# Shaping a minibinder against a CinA C-terminal domain

A phenylalanine sits in a strand of our target, between a glycine and a valine whose backbones can pair with a strand from another protein. The target is a CinA C-terminal domain-containing protein from Pseudomonadota, and its partner is an 81-residue minibinder. Every complex here is modelled, and every binding outcome is predicted from those models rather than measured.

Target sequence: MFFDFSLLSQTKKILQIAEEKNLKIAIAESCTGGLLSALFTEIPGSSKVLECGFVVYSNQAKIEMLAVNKQTLEKFGAVSEEIAQEMAQGVLKNSAADIAIAITGIAGPDGGSDEKPVGLVYIALNKLVRKFYFSGNRHEIRKSTLISALQMIENAIQTRS

Starting binder: MFLRYIAIAELEEKGKKVPFAMIGDKSKQEEIIKFLLKVAFRIIKRYKEKYGDSLKFKSITIYLQDLKTGEKEKIYELNLN

In silico complex, binder last:
């Protein structure tokens, strides 16, 4: 398992705070392939907070599982602010979660272009979307994505009542 | 207990598959399977609308995968032919 102590420790903190605040989290993943969901499930008691994970590899899966709009997908592509936001809204629609985190990006080694290079990742949390350019190989990009996703979740749950 | 539910809509054309997955609690397994089947049938409907009779699906299969061991078990199969 490539989860180090730092990732596990931060995830445990998130779950404790979310449970205390009676918040439910659900996750949609593309380029991370289910790793964020799996990280949460490594912590005993995660079922009190984690509702589910959606793994959406293809454009058709994004449309049919998360109600991503086909025309938006055609216009902006799967790795975009617009699609990350729609994926998060789809998570909220298809689960009982209070907090939706959605990840779309290009982990590599293939799939990049001049306009959308390997390492480009969008992470949405409910209506908030952040854009990242991560360096490194596929493993490093995926790990950086998990770190950034956890930080976004922690920030969100600490400011909620 | 969280498990990975892997759905595969398989085309009659050899080696062509449309996979997707959900990670969810086993206590909600029936709901997860129903949702994945609904998604699979929507995918099949969209392919039929786009390609007509030139692309046909032969099956929908759902596998249950243990997150720790990686072991898979087929828990649903529907032949469409």
């Amino acid at each position: 398992m490539f989860f180090d102590f730092s990732l596990l420790s931060q995830t445990k903190k998130i779950l404790q705070i979310a449970e205390e605040k009676n918040l439910k989290i659900a996750i949609a993943e593309s380029c991370t392939g289910g790793l964020l969901s799996a990280l949460f499930t490594e912590i005993p008691g995660s079922s009190k907070v984690l509702e589910c994970g959606f793994v959406v590899y293809s454009n058709q899966a994004k449309i049919e599982m998360l109600a991503v709009n086909k025309q938006t997908l055609e216009k902006f592509g799967a790795v975009s602010e617009e699609i990350a936001q729609e994926m998060a809204q789809g998570v909220l629609k298809n689960s009982a979660a209070d907090i939706a985190i959605a990840i779309t990006g290009i982990a590599g080694p293939d799939g990049g272009s001049d306009e959308k290079p390997v390492g480009l990742v969008y992470i949405a949390l409910n209506k908030l979307v952040r854009k990242f350019y991560f360096s490194g190989n596929r493993h490093e990009i995926r790990k950086s994505t998990l770190i950034s996703a956890l930080q976004m979740i922690e920030n969100a749950i600490q400011t909620r009542s | 207990m969280f498990l990975r539910y892997i759905a595969i809509a398989e085309l009659e054309e050899k080696g062509k598959k449309v996979p997707f997955a959900m990670i969810g609690d086993k206590s909600k397994q029936e709901e997860i399977i129903k949702f994945l089947l609904k998604v699979a049938f929507r995918i099949i409907k969209r392919y039929k609308e786009k390609y007509g009779d030139s692309l046909k699906f032969k099956s929908i299969t759902i596998y249950l995968q243990d997150l720790k061991t990686g072991e898979k078990e087929k828990i649903y199969e529907l032949n469409l032919n």

That phenylalanine is target F54. The binder's second strand pairs with target G53 and V55, while its first helix lies across target F54, Q60, E64 and M65. All substitutions are in the binder, and each trial modifies the current lead, initially the starting design.

## Trial 1: R4L/A21Y

Problem: What does R4L/A21Y do, with leucine in the first strand and tyrosine in the second?

Solution: Predicted affinity falls sharply. Binder R4 only grazes target G33 and Y57, while binder A21 forms a backbone hydrogen bond with target V55. The variant has no reliable placement. Tyrosine may crowd the paired strands, but its effect cannot be separated from the loss of arginine.

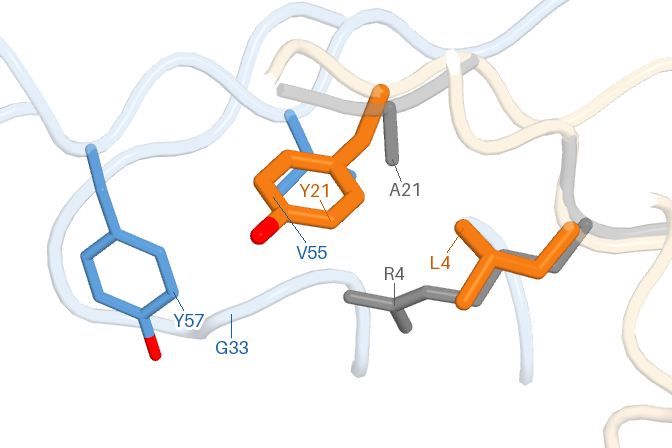
A21Y and R4L near target G33, V55 and Y57, with old side chains gray, new ones orange and target residues blue. Throughout, dashed lines are the polar contacts of just the one model drawn; the discussion ignores those that don't recur across predictions.

## Trial 2: M22T/R42W

Problem: How does M22T/R42W fare, shortening a second-strand side chain and making a first-helix one aromatic?

Solution: The modelled interaction gets weaker. In the current lead, M22 rests against target C52 and F54, and R42 touches target E64 and hydrogen-bonds to its backbone. The variant binds in a different pose, with T22 bonding to the backbone of target Y133 and W42 against target E115, P117 and Y133. These contacts apparently do not repay those lost.

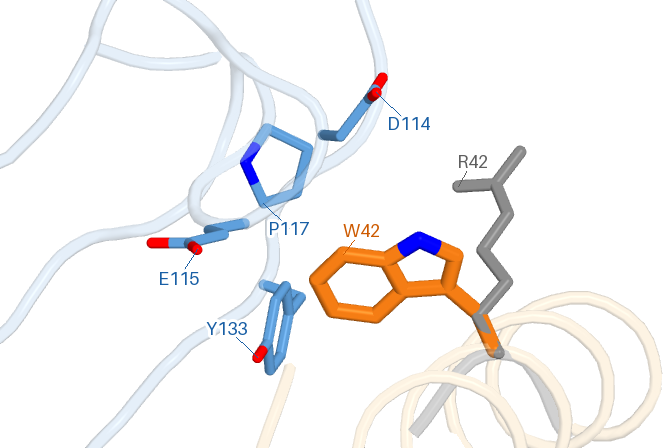
R42W near target E115, P117 and Y133, with the old binder laid onto the new pose.

## Trial 3: F2T

Problem: What happens when F2T trades a first-strand ring for a small polar side chain?

Solution: It is predicted to weaken binding greatly. Binder F2 spans target T41, S47 and L50, whereas threonine reaches only T41. A new contact between binder I23 and target G53 does not compensate. This lone substitution suggests that the patch needs broad nonpolar cover.

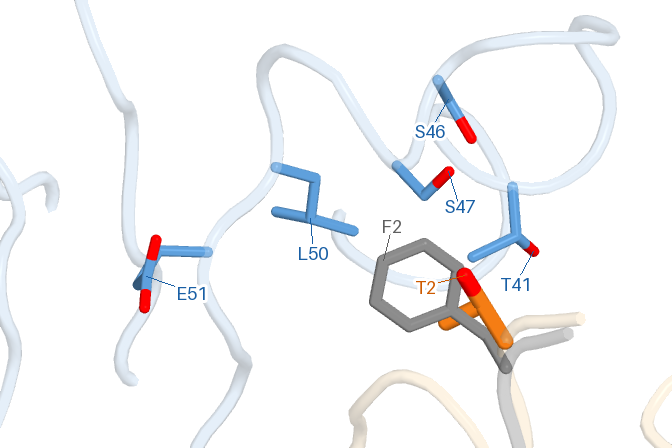
F2T beside target T41, S47 and L50.

## Trial 4: R4K/D25L/S54N

Problem: Which way does R4K/D25L/S54N move things, with changes in two strands and a loop?

Solution: Predicted affinity drops steeply. Binder R4 brushes target G33 and Y57, binder D25 brushes target S47, and binder S54 has no lasting contact. The variant cannot be placed with confidence, which such faint original contacts do not explain.

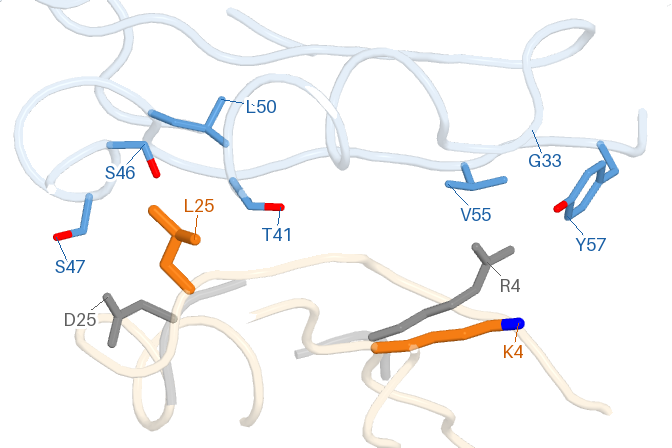
D25L and R4K with target G33, S47 and Y57.

## Trial 5: F2Y/M22E/I43R

Problem: What follows from F2Y/M22E/I43R, which makes three nonpolar side chains more polar?

Solution: The modelled interaction gets much weaker, and no dependable pose emerges. In the current lead, F2 covers target T41, S47 and L50, M22 meets target C52 and F54, and I43 on the first helix meets target Q60 and E64. Burying new charges is a plausible cost, though no single substitution can be blamed.

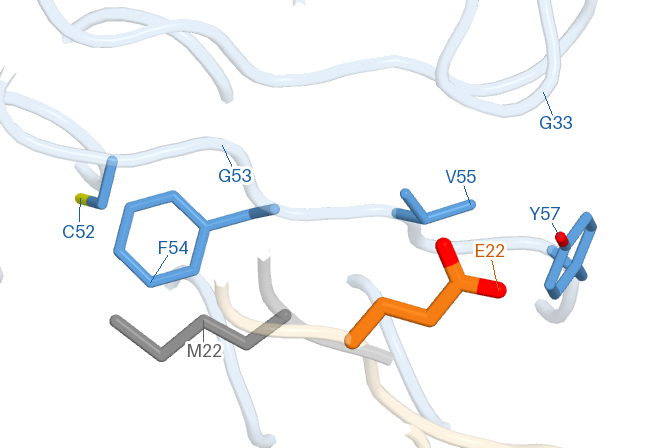
M22E near target C52 and F54, with the variant laid onto the earlier pose.

## Trial 6: F20I/V39I/R42N

Problem: How does the binder respond to F20I/V39I/R42N, spread over its second strand and first helix?

Solution: Binding is predicted to weaken greatly. Binder I20 keeps the contact with target M65 and adds A61, and binder I39 touches target E64 and M65 as valine does. Binder N42, however, scarcely reaches target E64 and lacks arginine's hydrogen bond to its backbone. That shorter reach, or the missing ring at position 20, may be responsible.

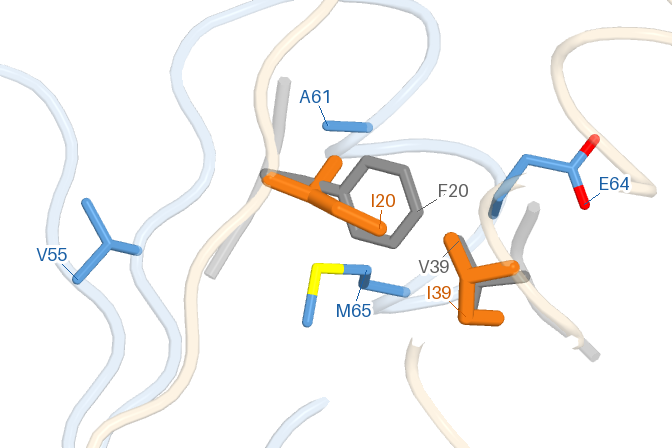
F20I and V39I beside target A61, E64 and M65.

## Trial 7: F20Q/M22Q/R42Y

Problem: What should we expect from F20Q/M22Q/R42Y, with two glutamines in the second strand and a tyrosine in the helix?

Solution: Predicted affinity falls a long way, leaving the pose uncertain. Binder F20 and M22 normally cover target M65, C52 and F54, and binder R42 meets target E64. Glutamine's amide seeks hydrogen bonds, so it probably suits the nonpolar patch poorly, though the tyrosine may contribute.

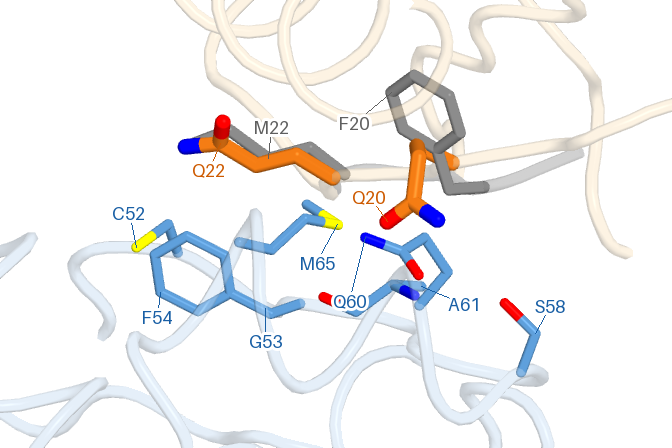
M22Q and F20Q near target C52, F54 and M65, with the variant laid onto the earlier pose.

## Trial 8: R4K/Y47L/K50E

Problem: What comes of R4K/Y47L/K50E, which joins a first-strand lysine to a leucine and a charge reversal in the first helix?

Solution: The modelled interaction gets stronger. Binder K4 hydrogen-bonds to the backbone of target G33, which arginine only grazes. Binder L47 settles against target Q60, which tyrosine hardly reaches, and binder E50 forms a salt bridge with target K70 where lysine has no steady partner. Together these seem to outweigh the lost hydrogen bond from binder R42 to target E64. All three substitutions enter the current lead.

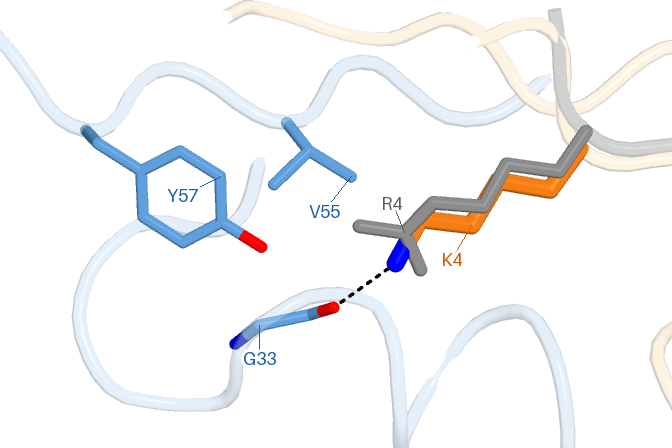
R4K beside target G33, V55 and Y57.

## Trial 9: L3F/E12L/D25L

Problem: How does L3F/E12L/D25L perform, adding a first-strand ring and replacing two acids with leucine?

Solution: It is predicted to weaken binding severely. Binder L3 and the loop residue E12 have no steady target contact, and binder D25 only skims target S47. The variant finds no convincing pose, and the contacts offer no reason why.

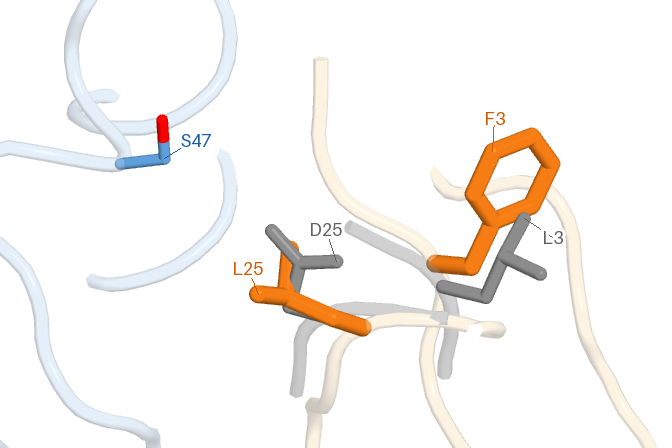
D25L and L3F with target S47, the variant laid onto the earlier pose.

## Trial 10: A9V/E31K

Problem: What does A9V/E31K bring, enlarging a first-strand residue and reversing a first-helix charge?

Solution: Predicted affinity rises, and both substitutions join the current lead. Neither position holds a target contact before or after, so contacts do not explain the gain. An effect on the binder's own packing or charge is possible.

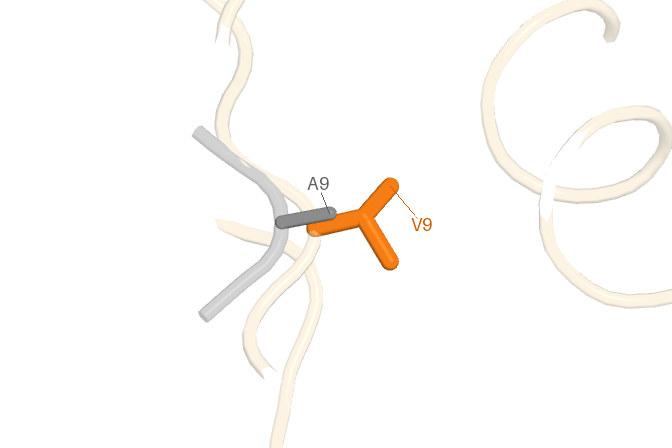
A9V, with no target residue close enough to draw.

## Trial 11: S59N

Problem: What changes when S59N exchanges polar side chains in the third strand?

Solution: Predicted affinity stays about level. Neither serine nor asparagine steadily engages the target, which fits a neutral result. The current lead keeps S59.

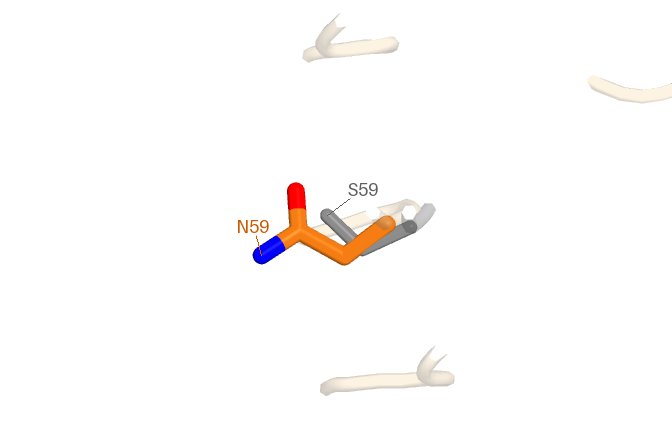
S59N, with no target residue within drawing distance.

## Trial 12: A21G/I23V

Problem: What is the effect of A21G/I23V, which trims a carbon from each of two second-strand residues?

Solution: The modelled interaction gets far weaker. The backbone hydrogen bonds to target V55 and G53 survive, but binder G21 loses alanine's packing against V55. Binder V23 keeps target S37 and loses G34, while binder M22 slips off target F54. Strand pairing alone appears insufficient, and glycine may also loosen the strand.

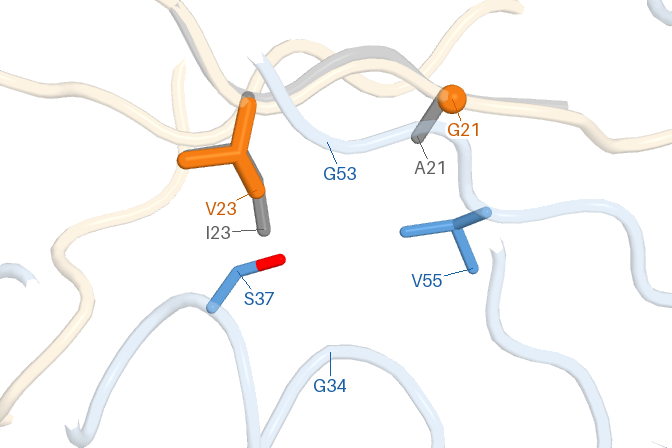
I23V and A21G beside target G34, S37, G53 and V55.

## Trial 13: D25L

Problem: How does D25L, in the second strand, behave by itself?

Solution: It is predicted to strengthen binding and is carried into the current lead. Leucine lies against target S47, which aspartate only skims, although binder I23 loses contact with target G34. A nonpolar side chain is probably easier to bury here. Trials 4 and 9 also contain D25L, so their losses likely stem from its companions or from the combinations.

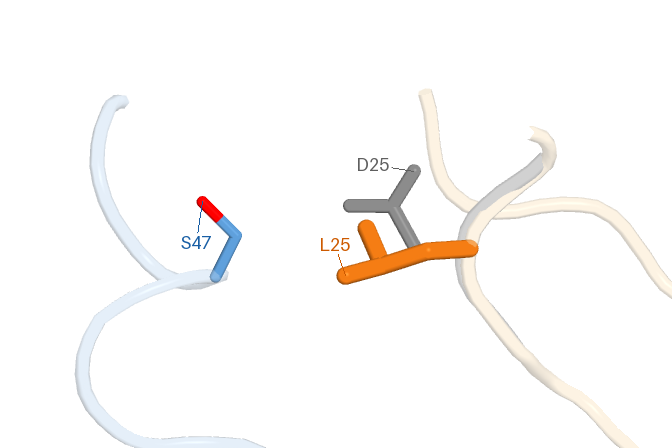
D25L beside target S47.

## Trial 14: M1K/I23W/R46H

Problem: Where does M1K/I23W/R46H take us, altering the terminus, second strand and first helix?

Solution: Predicted affinity falls heavily, with no trustworthy pose. Binder M1 has no steady contact, but binder I23 touches target S37 and pairs with G53, and binder R46 forms a salt bridge with target E64. Tryptophan may be too bulky, and a shorter, mostly neutral histidine is unlikely to preserve the bridge.

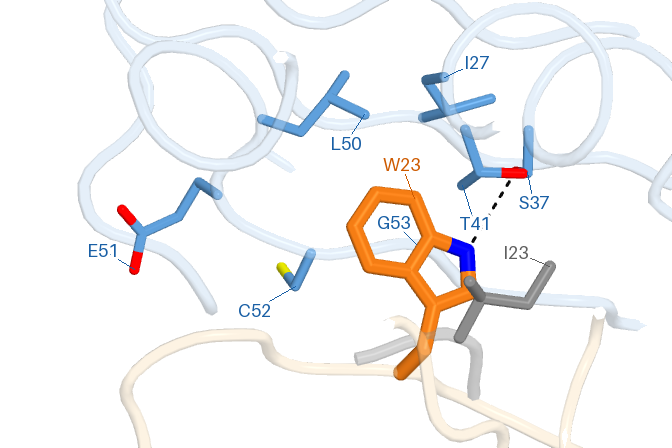
I23W among target S37, T41, L50 and G53.

## Trial 15: M1Y/R46E/E50K

Problem: What results from M1Y/R46E/E50K, with a terminal tyrosine and two reversed helix charges?

Solution: The modelled interaction weakens drastically, and the binder's position is unresolved. The current lead pairs R46 with target E64 and E50 with target K70. In that pose both reversals would bring like charges together, a likelier cause than the change at binder M1, which has no steady partner.

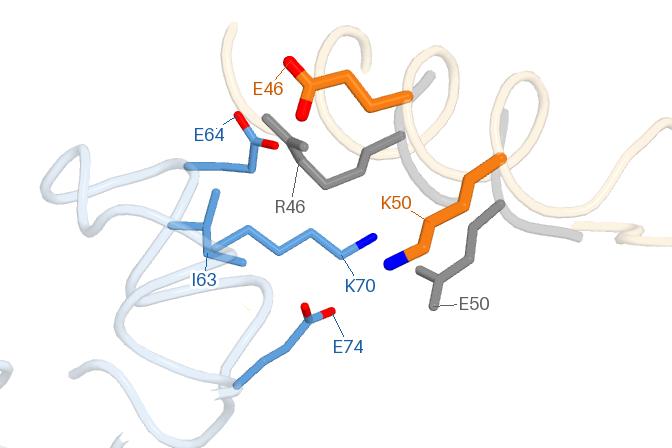
R46E and E50K near target E64 and K70, with the variant laid onto the earlier pose.

## Trial 16: F2E/V18T/R42F

Problem: How does F2E/V18T/R42F compare, with more polar strands and a ring on the helix?

Solution: Binding is predicted to be far weaker, and no clear pose forms. Binder F2 covers target T41, S47 and L50, binder V18 grazes target S58 and Q60, and binder R42 leans on target E64. Trial 3 makes the loss of F2 a reasonable suspect, without clearing the other substitutions.

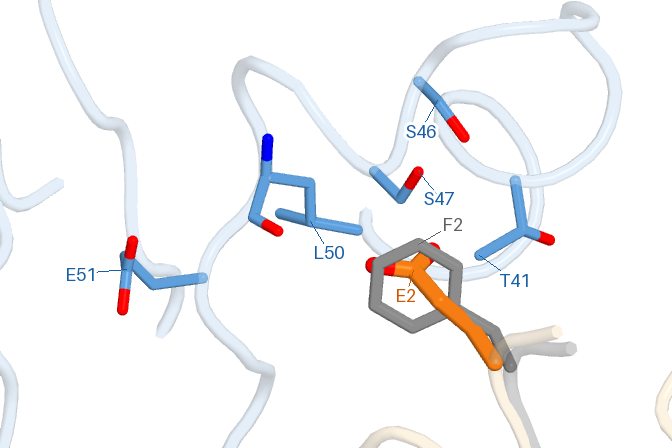
F2E near target T41, S47 and L50, with the variant laid onto the earlier pose.

## Trial 17: V39A/S54N

Problem: What does V39A/S54N do, shrinking a helix residue and altering a loop?

Solution: The modelled interaction is about as strong as before, and the current lead stands. Binder A39 keeps target E64 but loses M65, and binder position 54 still has no steady contact. Meanwhile binder F20 gains target A61, and binder R42 regains its hydrogen bond to the backbone of target E64, perhaps offsetting the loss.

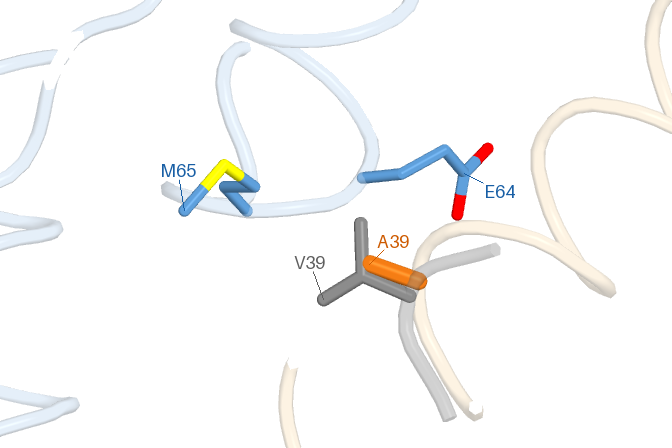
V39A beside target E64 and M65.

## Trial 18: I23S/I43T/R46D

Problem: What happens with I23S/I43T/R46D, which makes two isoleucines polar and an arginine acidic?

Solution: Predicted affinity falls sharply. Binder S23 keeps its pairing with target G53 and adds a hydrogen bond there, but loses target S37. Binder T43 loses target Q60, and binder D46 puts a like charge beside target E64 in place of the salt bridge. Other contacts shift, and binder K4 loses its bond to target G33. Repulsion and poorer packing probably both contribute.

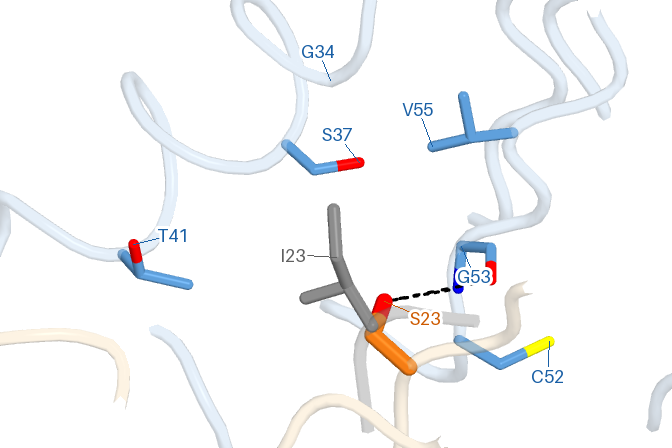
I23S near target G34, S37 and G53.

## What this target wants from a binder

The best design comes from trial 13 and carries R4K/A9V/D25L/E31K/Y47L/K50E. Its predicted affinity is far above that of the start, and its interface is modelled with confidence.

Final binder: MFLKYIAIVELEEKGKKVPFAMIGLKSKQEKIIKFLLKVAFRIIKRLKEEYGDSLKFKSITIYLQDLKTGEKEKIYELNLN

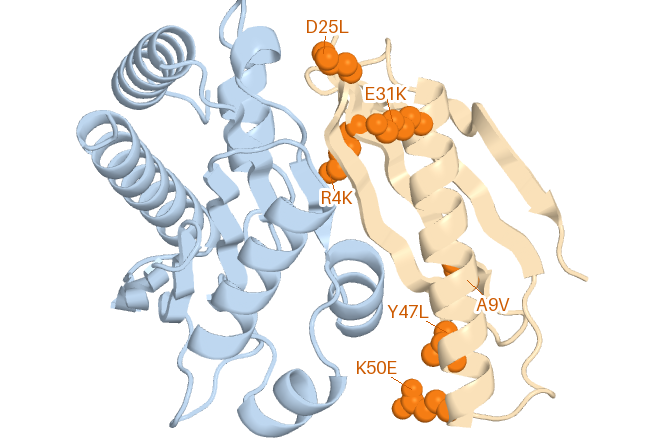
The final complex, with the target pale blue, the binder pale orange and side chains that differ from the start as orange spheres.

The predictions favor a strand that pairs with target V55 and G53 through binder A21 and I23, surrounded by nonpolar side chains. Binder F20, M22 and F35 cover the patch formed by target C52, F54 and M65. The clearest evidence, from single substitutions, favors phenylalanine over threonine at binder position 2, against target T41, S47 and L50, and leucine over aspartate at position 25.

Along the helix, the predictions favor complementary charges, with binder R46 facing target E64 and binder E50 facing target K70, plus aliphatic I43 and L47 against target Q60. In the first strand, binder K4 reaches the backbone of target G33. These preferences come from combined substitutions and are less certain. Binder positions 39 and 59 appear to tolerate modest change.

The predictions disfavor variants that shrink or greatly enlarge binder positions 21 and 23, put polar groups on the nonpolar patch around target F54, or set like charges against target E64 and K70.